Student: A tryptophan sits on a helix in the site we are targeting on this bacterial GNAT family N-acetyltransferase. What does a minibinder need to fit around it?

The target is: MIFKLDKKDKDTLNKLGAIWLNSNITTHNFIDAQYWHNNYEDVLNAFEEAEIVVYTKNGNILGFCGLVDNYIAGMFVDENERNQNIGTNLLQYLQKEKEYLSLKVYKENKKAVNFYKKNHFKIEELSEDETGNDEYTMYWKNKNKFAKQR

The starting binder, 93 residues long, is: SEEQRRRARDFFRAFPDLPGELRRRIEEVLEELEAARSREEQLAIVRRAKEELGRIDPGLGDYFAQEAFYVRLEMRGIDPVRLARLLSEGFQQ

The predicted pose of the binder on its target:
Amino acid sequence: MIFKLDKKDKDTLNKLGAIWLNSNITTHNFIDAQYWHNNYEDVLNAFEEAEIVVYTKNGNILGFCGLVDNYIAGMFVDENERNQNIGTNLLQYLQKEKEYLSLKVYKENKKAVNFYKKNHFKIEELSEDETGNDEYTMYWKNKNKFAKQR
Amino acid sequence: SEEQRRRARDFFRAFPDLPGELRRRIEEVLEELEAARSREEQLAIVRRAKEELGRIDPGLGDYFAQEAFYVRLEMRGIDPVRLARLLSEGFQQ
């Protein structure tokens, strides 16, 4: 079941944080795990500022997406639940609710870039962040509506 | 800030056909942000810009929603550049 999270109590925020934490430790195993732990509270505070859409099964949160209006601030899936299309289902839920979506993703994160391309996002721009790392701005527009923008 | 101006230039490159009137309004917003004396004032400026310009161009709505998010992070003492990287890196399918 996929829905917008209404209440962000501490227990729920920690469940989201655990998914974020474990995902990054596993994905970036050459980075000391302490790095992710040191940023944990800042990340939970960021989740409080964003709209959260959750994927649940049997009352358990298995994945989630952070949104600011139409901007996807992040998407995370429980690492033990990979290859079950949770990310795709979350993104498709958002695509049914929104007229358009946007995000930024680092060029070197090829898995994420390919995931969004498969879900009909297009690269609108390549730019650098302030540290010199290349990032894409990616955009998706709901084609079931009349054109609303140039 | 330098960050805000850089992101604005990136936006202009992504949308080269943006009408000149809208470009001028964005430049005015950037000037207001530079004159702001607090993060609270910056947030108010960005929220007004989001409402005003987002109704005209959804891409500007997204742009200013993202800018407002960064200002809210800064108000909590969080470096938005470092955190945005942390949030974008953790994707799993």

Tutor: Nothing here comes from an assay; the structures and all effects on binding are a model's predictions. Each mutant is compared with the parent, meaning the best design so far.

Student: Is changing the binder's arginine 72 to alanine predicted to weaken binding?

Tutor: Yes, weaker binding is expected. Arg72, on helix 4, packs against the target's Glu49, forms a salt bridge with it and hydrogen-bonds to its backbone. Alanine's side chain can make neither bond, which probably explains the loss, though the mutant cannot be placed reliably on the target.

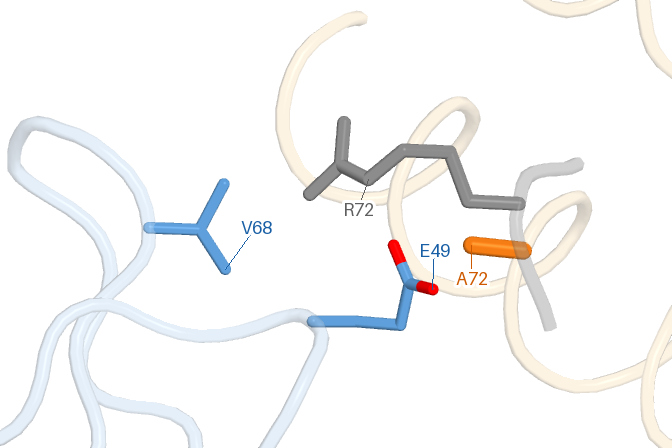
Arginine 72 to alanine, with the old side chain gray, the new one orange, and the target's Glu49 and Val68 blue. The close-ups each come from a single predicted structure, whose polar contacts are dashed; some don't hold up in repeat predictions, and the text doesn't count them.

Student: Does aspartate 62 to isoleucine make a weaker or stronger partner?

Tutor: Apparently neither, by prediction, so the parent stays. Asp62, on helix 4, hydrogen-bonds to the target's Tyr100 and Ser102. Isoleucine instead rests against Asn70 and Tyr100, and that packing may offset the lost bonds.

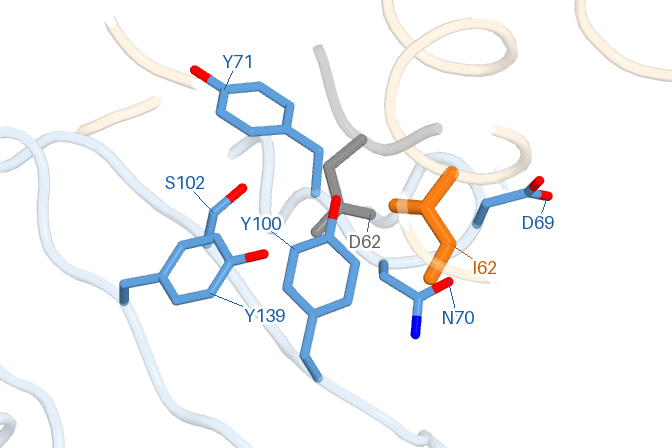
Aspartate 62 to isoleucine, beside the target's Asn70, Tyr100 and Ser102.

Student: How does glycine 59 to tyrosine alter the interaction?

Tutor: The predicted interaction is enhanced, and this mutant becomes the parent. Gly59, on helix 4, has no lasting contact, whereas tyrosine reaches the target's Tyr139 and Lys141. The gain could come from that packing or from replacing a flexible glycine in a helix.

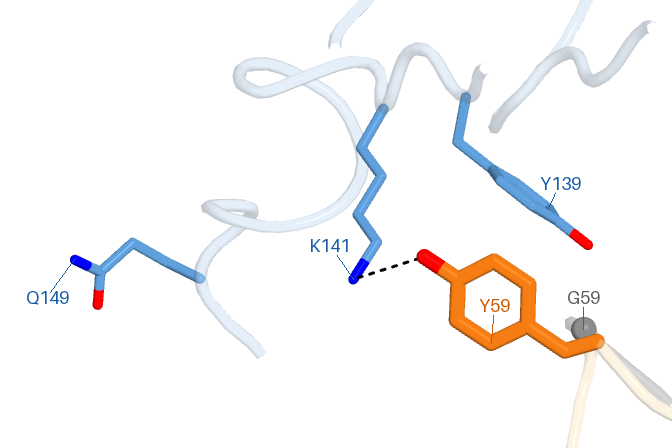
Glycine 59 to tyrosine, near the target's Tyr139 and Lys141.

Student: Would the binder bind better or worse after glutamine 93 to tyrosine?

Tutor: Neither; modelled binding is similar, and glutamine stays. This terminal residue only grazes the target's Arg82 and Asn83, while tyrosine lies against Lys111 and Phe115. Perhaps a chain end is too mobile to profit from the added packing.

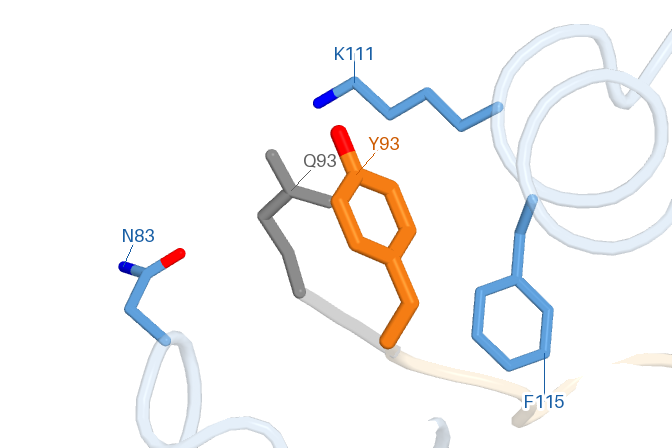
Glutamine 93 to tyrosine, with the target's Asn83, Lys111 and Phe115.

Student: Is the mutant with leucine 86 to alanine and leucine 87 to tyrosine predicted to bind less well than the parent?

Tutor: Yes, far weaker binding is predicted. Both sit on helix 5. Leu86 nestles among the target's Trp20, Tyr35, Trp36, Asn39 and Val43, its backbone hydrogen-bonded to Trp20, and Leu87 touches the target's Phe76. The mutant's placement is too uncertain to read. Alanine may leave the aromatic pocket empty and tyrosine may crowd its neighbours, but their effects cannot be separated.

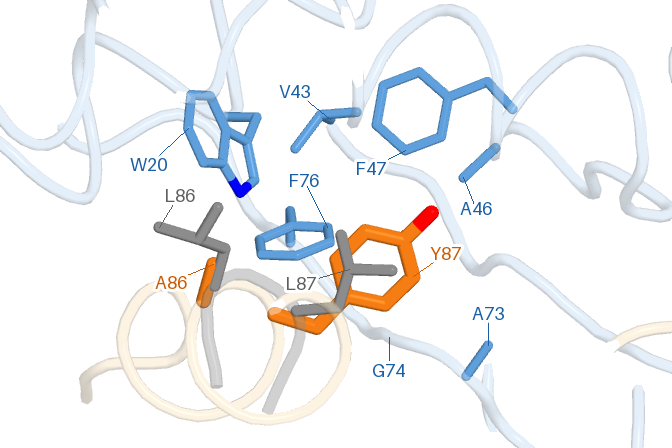
Leucine 86 to alanine and leucine 87 to tyrosine, among the target's Trp20, Val43 and Phe76.

Student: Is the serine 88 to lysine mutant a weaker or stronger partner?

Tutor: Stronger, the prediction suggests, and lysine is carried forward. Ser88, on helix 5, touches the target's Tyr106. Lysine keeps that contact, lies along the target's Lys104 and forms a salt bridge with Glu135. Its length and positive tip both seem to suit these strands.

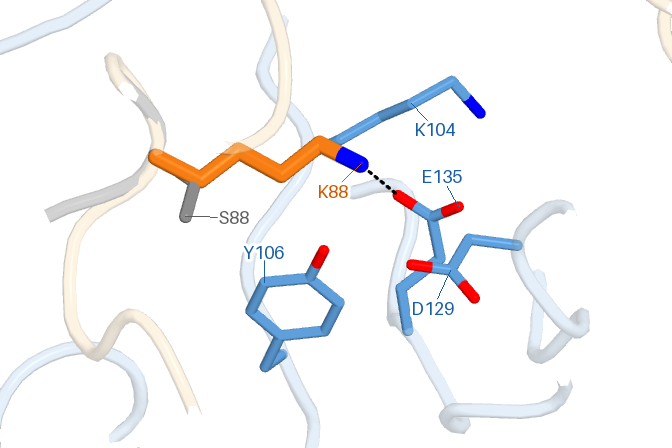
Serine 88 to lysine, beside the target's Lys104, Tyr106 and Glu135.

Student: What do arginine 76 to asparagine and glutamate 89 to glutamine together do to the interaction?

Tutor: The computed interaction is greatly diminished. Arg76, on helix 4, forms salt bridges with the target's Glu48 and Glu49 and a hydrogen bond with Asn45; asparagine manages only a hydrogen bond to Glu49. On helix 5, Glu89 brushes the target's Tyr106, while glutamine meets His28 and Phe76. The lost charge pairing is a plausible cause, but neither substitution is seen alone.

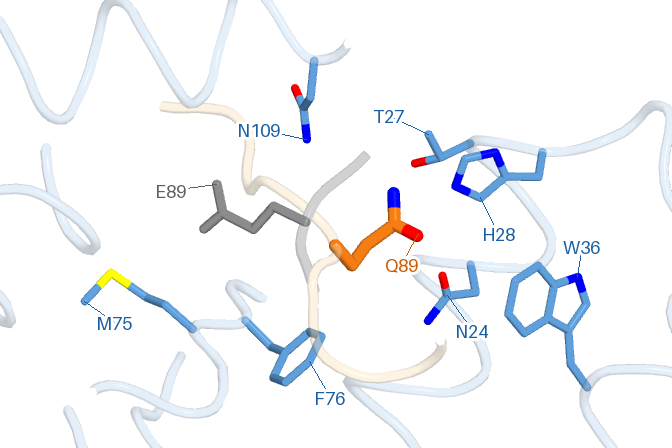
Glutamate 89 to glutamine, near the target's His28, Trp36 and Phe76.

Student: Would binding be better or worse after tyrosine 59 to glutamate?

Tutor: Neither; it is expected to be similar, so tyrosine stays. In the parent, the ring lies against the target's Tyr100, Tyr139 and Lys141, whereas glutamate only skims Tyr139, Lys148 and Arg150. Since both serve, the earlier gain may owe more to replacing glycine than to the ring.

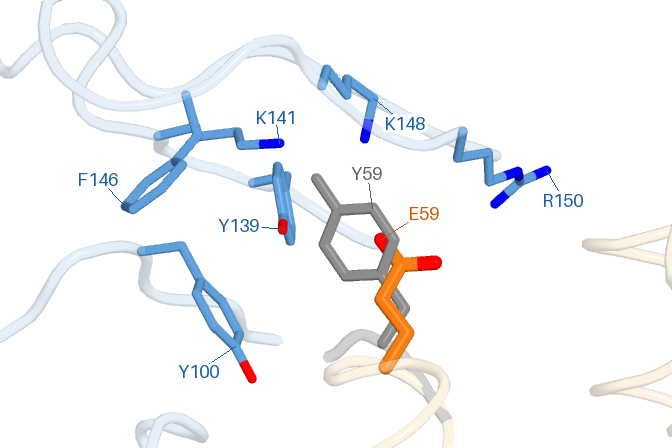
Tyrosine 59 to glutamate, with the target's Tyr100, Tyr139, Lys141, Lys148 and Arg150.

Student: Is the lysine 88 to methionine mutant expected to bind less well than the parent?

Tutor: Yes, weaker binding is predicted. Methionine still lies against the target's Lys104 and Tyr106, and touches Val105 and Glu135, but it cannot form the salt bridge. The binder's Leu86 also loses its backbone bond to Trp20. Packing alone seems not to replace the charge.

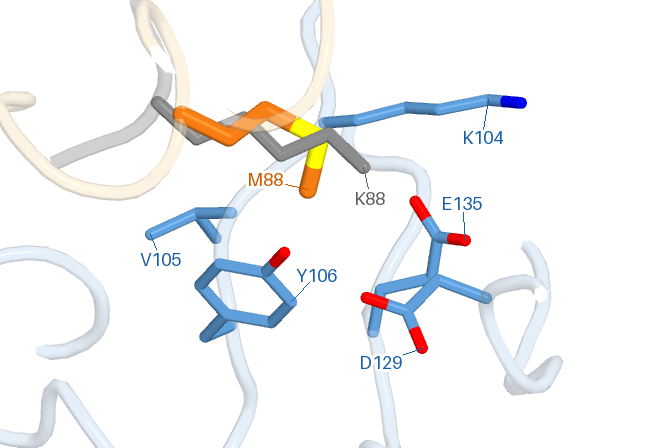
Lysine 88 to methionine, beside the target's Lys104, Val105, Tyr106 and Glu135.

Student: Do phenylalanine 15 to histidine and glutamine 92 to asparagine together give a weaker or stronger partner?

Tutor: Stronger, as modelled, and both join the parent. Neither original loop residue has a steady contact. His15 touches and hydrogen-bonds to the target's Glu125, while Asn92 bonds to the target's Ser23 and Thr27 and leans on its Arg82. Both new polar groups find partners, so either or both could be responsible.

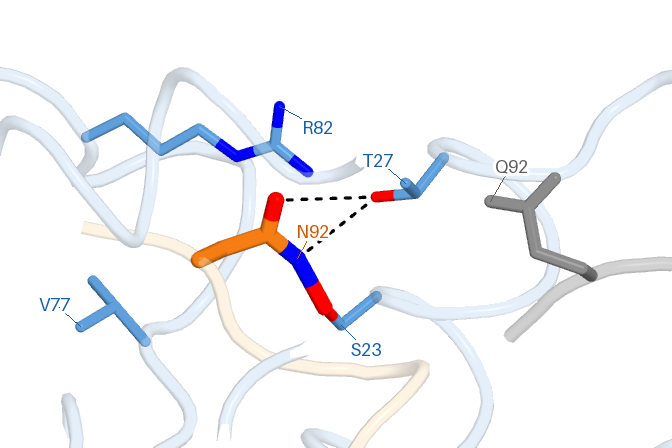
Glutamine 92 to asparagine, with the old binder laid onto the new pose, near the target's Ser23, Thr27 and Arg82.

Student: How does glutamine 66 to asparagine affect the interaction?

Tutor: It is predicted to diminish. Gln66, on helix 4, rests on the target's Tyr71. The shorter asparagine keeps that contact and adds Val68, so the local contacts do not explain the decline. Farther off, the binder's Arg6 and Arg85 lose touch with the target's Glu130 and Tyr106, respectively.

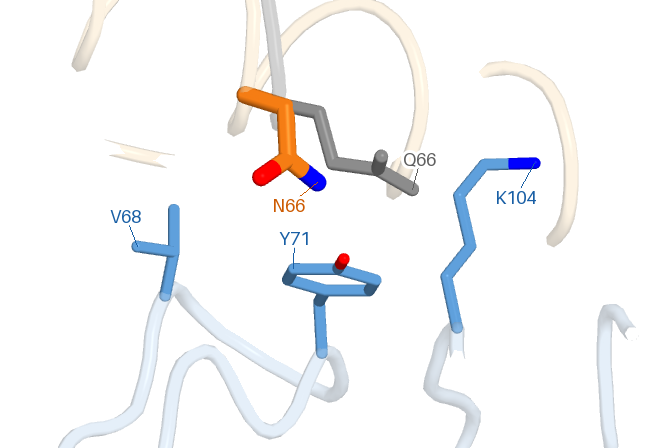
Glutamine 66 to asparagine, beside the target's Val68 and Tyr71.

Student: Would the binder do better or worse after returning lysine 88 to serine?

Tutor: Worse, by prediction. Serine keeps the target's Tyr106 and makes a backbone hydrogen bond to Asn109, but gives up Lys104 and the salt bridge with Glu135. This again points to a long, positive side chain.

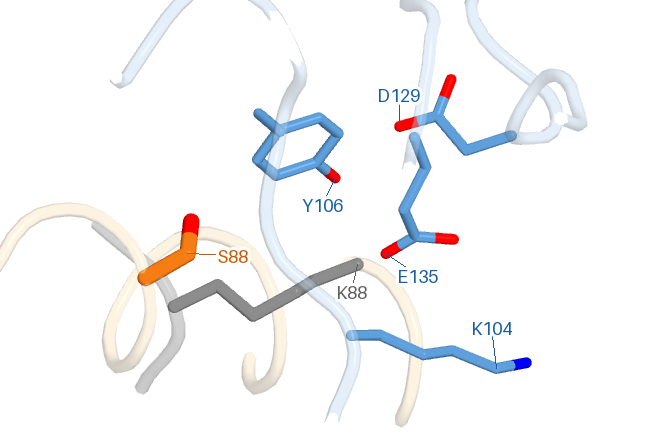
Lysine 88 to serine, with the target's Lys104, Tyr106 and Glu135.

Student: Is phenylalanine 11 to isoleucine, combined with lysine 88 to glycine, predicted to weaken binding?

Tutor: Yes, much weaker binding is expected. Position 11, on helix 1, makes no lasting contact with the target with either side chain. Glycine loses all of lysine's contacts with the target's Lys104, Tyr106 and Glu135, and may loosen helix 5. That fits the other mutants at 88, although isoleucine could also disturb the binder's own fold.

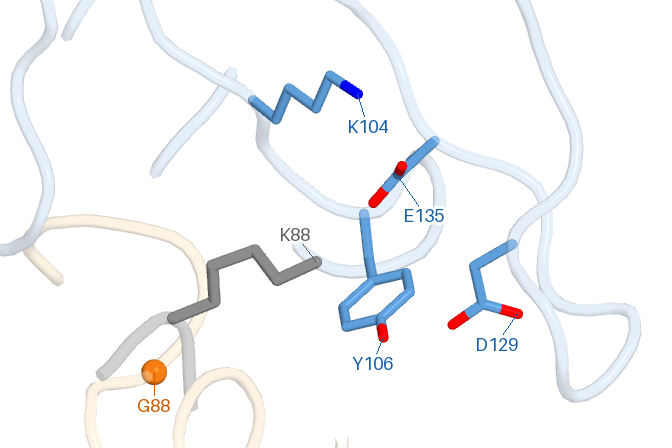
Lysine 88 to glycine, near the target's Lys104, Tyr106 and Glu135.

Student: Is the leucine 73 to phenylalanine mutant a weaker or stronger partner?

Tutor: Far weaker, it appears from the model. Leu73, on helix 4, sits against the target's small Ala46. Phenylalanine also touches Asn45 and Glu49, but the neighbouring binder residue Arg72 stops packing against Glu49. The ring is probably too bulky for this spot, despite its extra contacts.

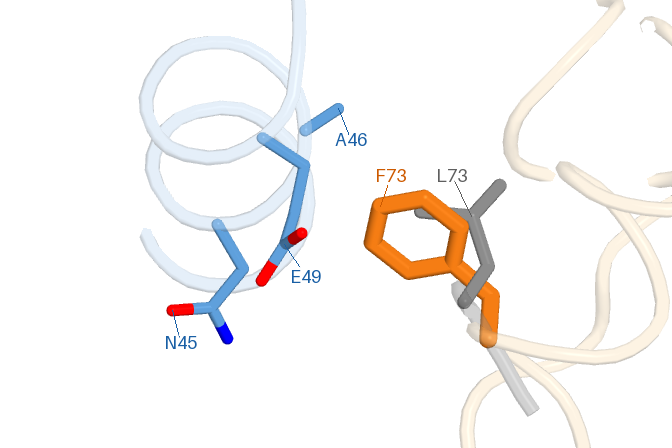
Leucine 73 to phenylalanine, beside the target's Asn45, Ala46 and Glu49.

Student: What does asparagine 92 to glutamate do to the interaction?

Tutor: The modelled interaction is diminished. The hydrogen bonds to the target's Ser23 and Thr27 disappear, and glutamate makes only glancing contact with Val77 and Phe115. A short, neutral amide that can both donate and accept hydrogen bonds may suit those hydroxyl-bearing residues better.

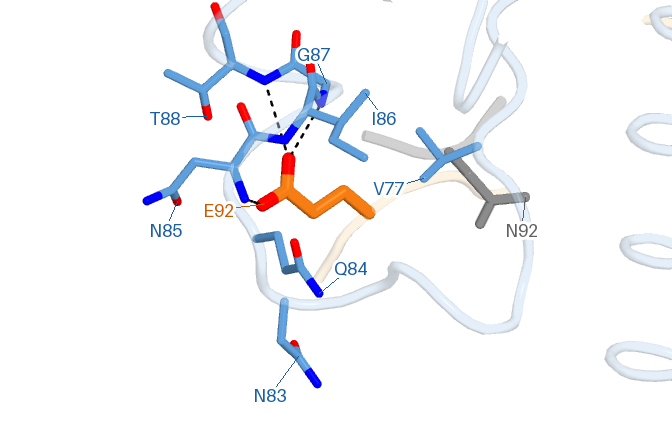
Asparagine 92 to glutamate, with the old binder laid onto the new pose, near the target's Val77, Asn83 and Gly87.

Student: Would the binder bind better or worse after leucine 83 to valine?

Tutor: Better, in the prediction, and valine is kept. Leu83, on helix 5, presses against the target's Val43 and Ala46, whereas valine hardly reaches Asp42 and Ala46. The binder's Leu73 gains contact with Glu49, but other contacts lapse, so the contacts offer no clear explanation.

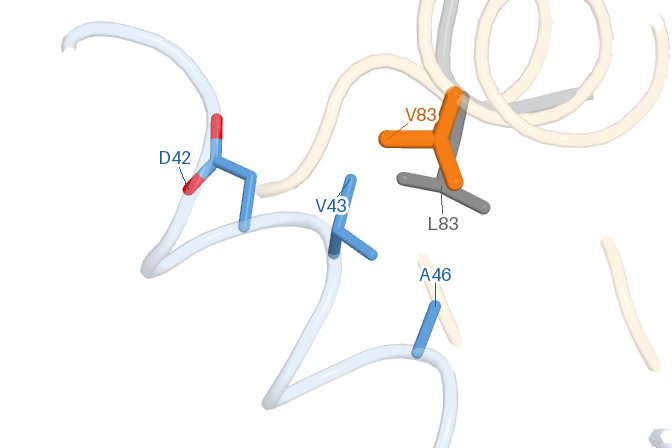
Leucine 83 to valine, with the target's Asp42, Val43 and Ala46.

Student: Is the aspartate 62 to lysine mutant expected to bind less well than the parent?

Tutor: Yes, far weaker binding is predicted. Lysine still touches the target's Tyr100 but loses the hydrogen bond to Ser102, and the binder's Tyr59 loses one to Glu124. Isoleucine also lacks the Ser102 bond and is tolerated, so lysine's positive charge or length is the likelier problem.

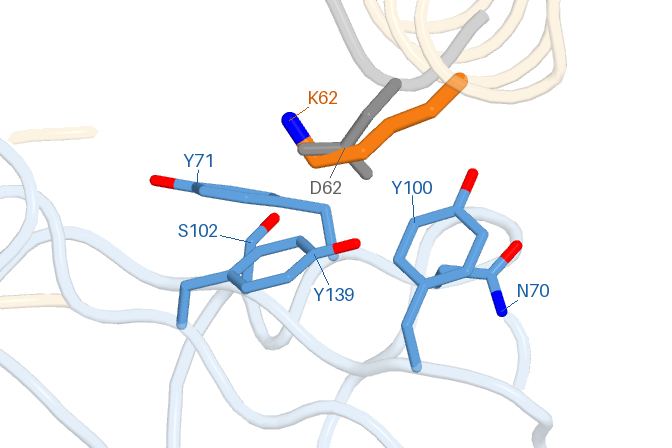
Aspartate 62 to lysine, beside the target's Tyr100, Ser102 and Tyr139.

Student: Which design comes out best overall?

Tutor: The one combining phenylalanine 15 to histidine, glycine 59 to tyrosine, leucine 83 to valine, serine 88 to lysine and glutamine 92 to asparagine. It is predicted to bind far better than the start, with a confidently modelled interface.

Its sequence is: SEEQRRRARDFFRAHPDLPGELRRRIEEVLEELEAARSREEQLAIVRRAKEELGRIDPYLGDYFAQEAFYVRLEMRGIDPVRVARLLKEGFNQ

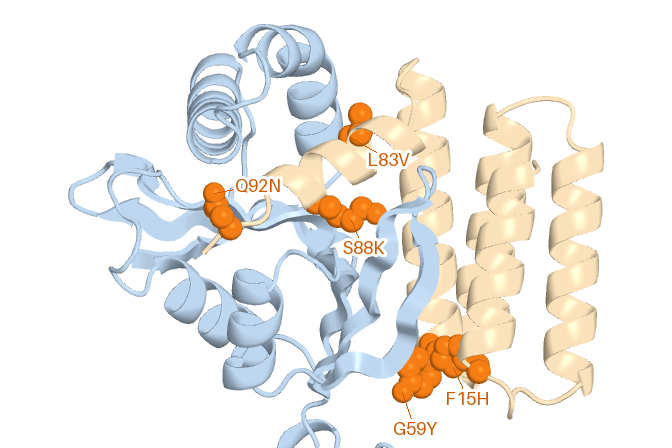
The whole final complex, with the target pale blue, the binder pale orange, and side chains that differ from the start as orange spheres.

Student: So what does this target want from a binder?

Tutor: The predictions favor an interface carried by helices 4 and 5, with long positive side chains where the target offers glutamates: Arg72 and Arg76 at the Glu48 and Glu49 patch, and Lys88 at Glu135. They also favor leucines at 86 and 87, against the target's aromatic Trp20, Tyr35, Trp36 and Phe76. The evidence for 76, 86 and 87 comes only from paired substitutions.

Elsewhere on the binder, they favor leucine at 73, the smaller valine at 83, glutamine at 66, and tyrosine or glutamate over glycine at 59. His15 and Asn92 are favored as a pair, though their contacts do not persist in the final model. The predictions argue against removing the positive charges that face those glutamates, or placing lysine at 62, a bulky ring at 73 or glutamate at 92.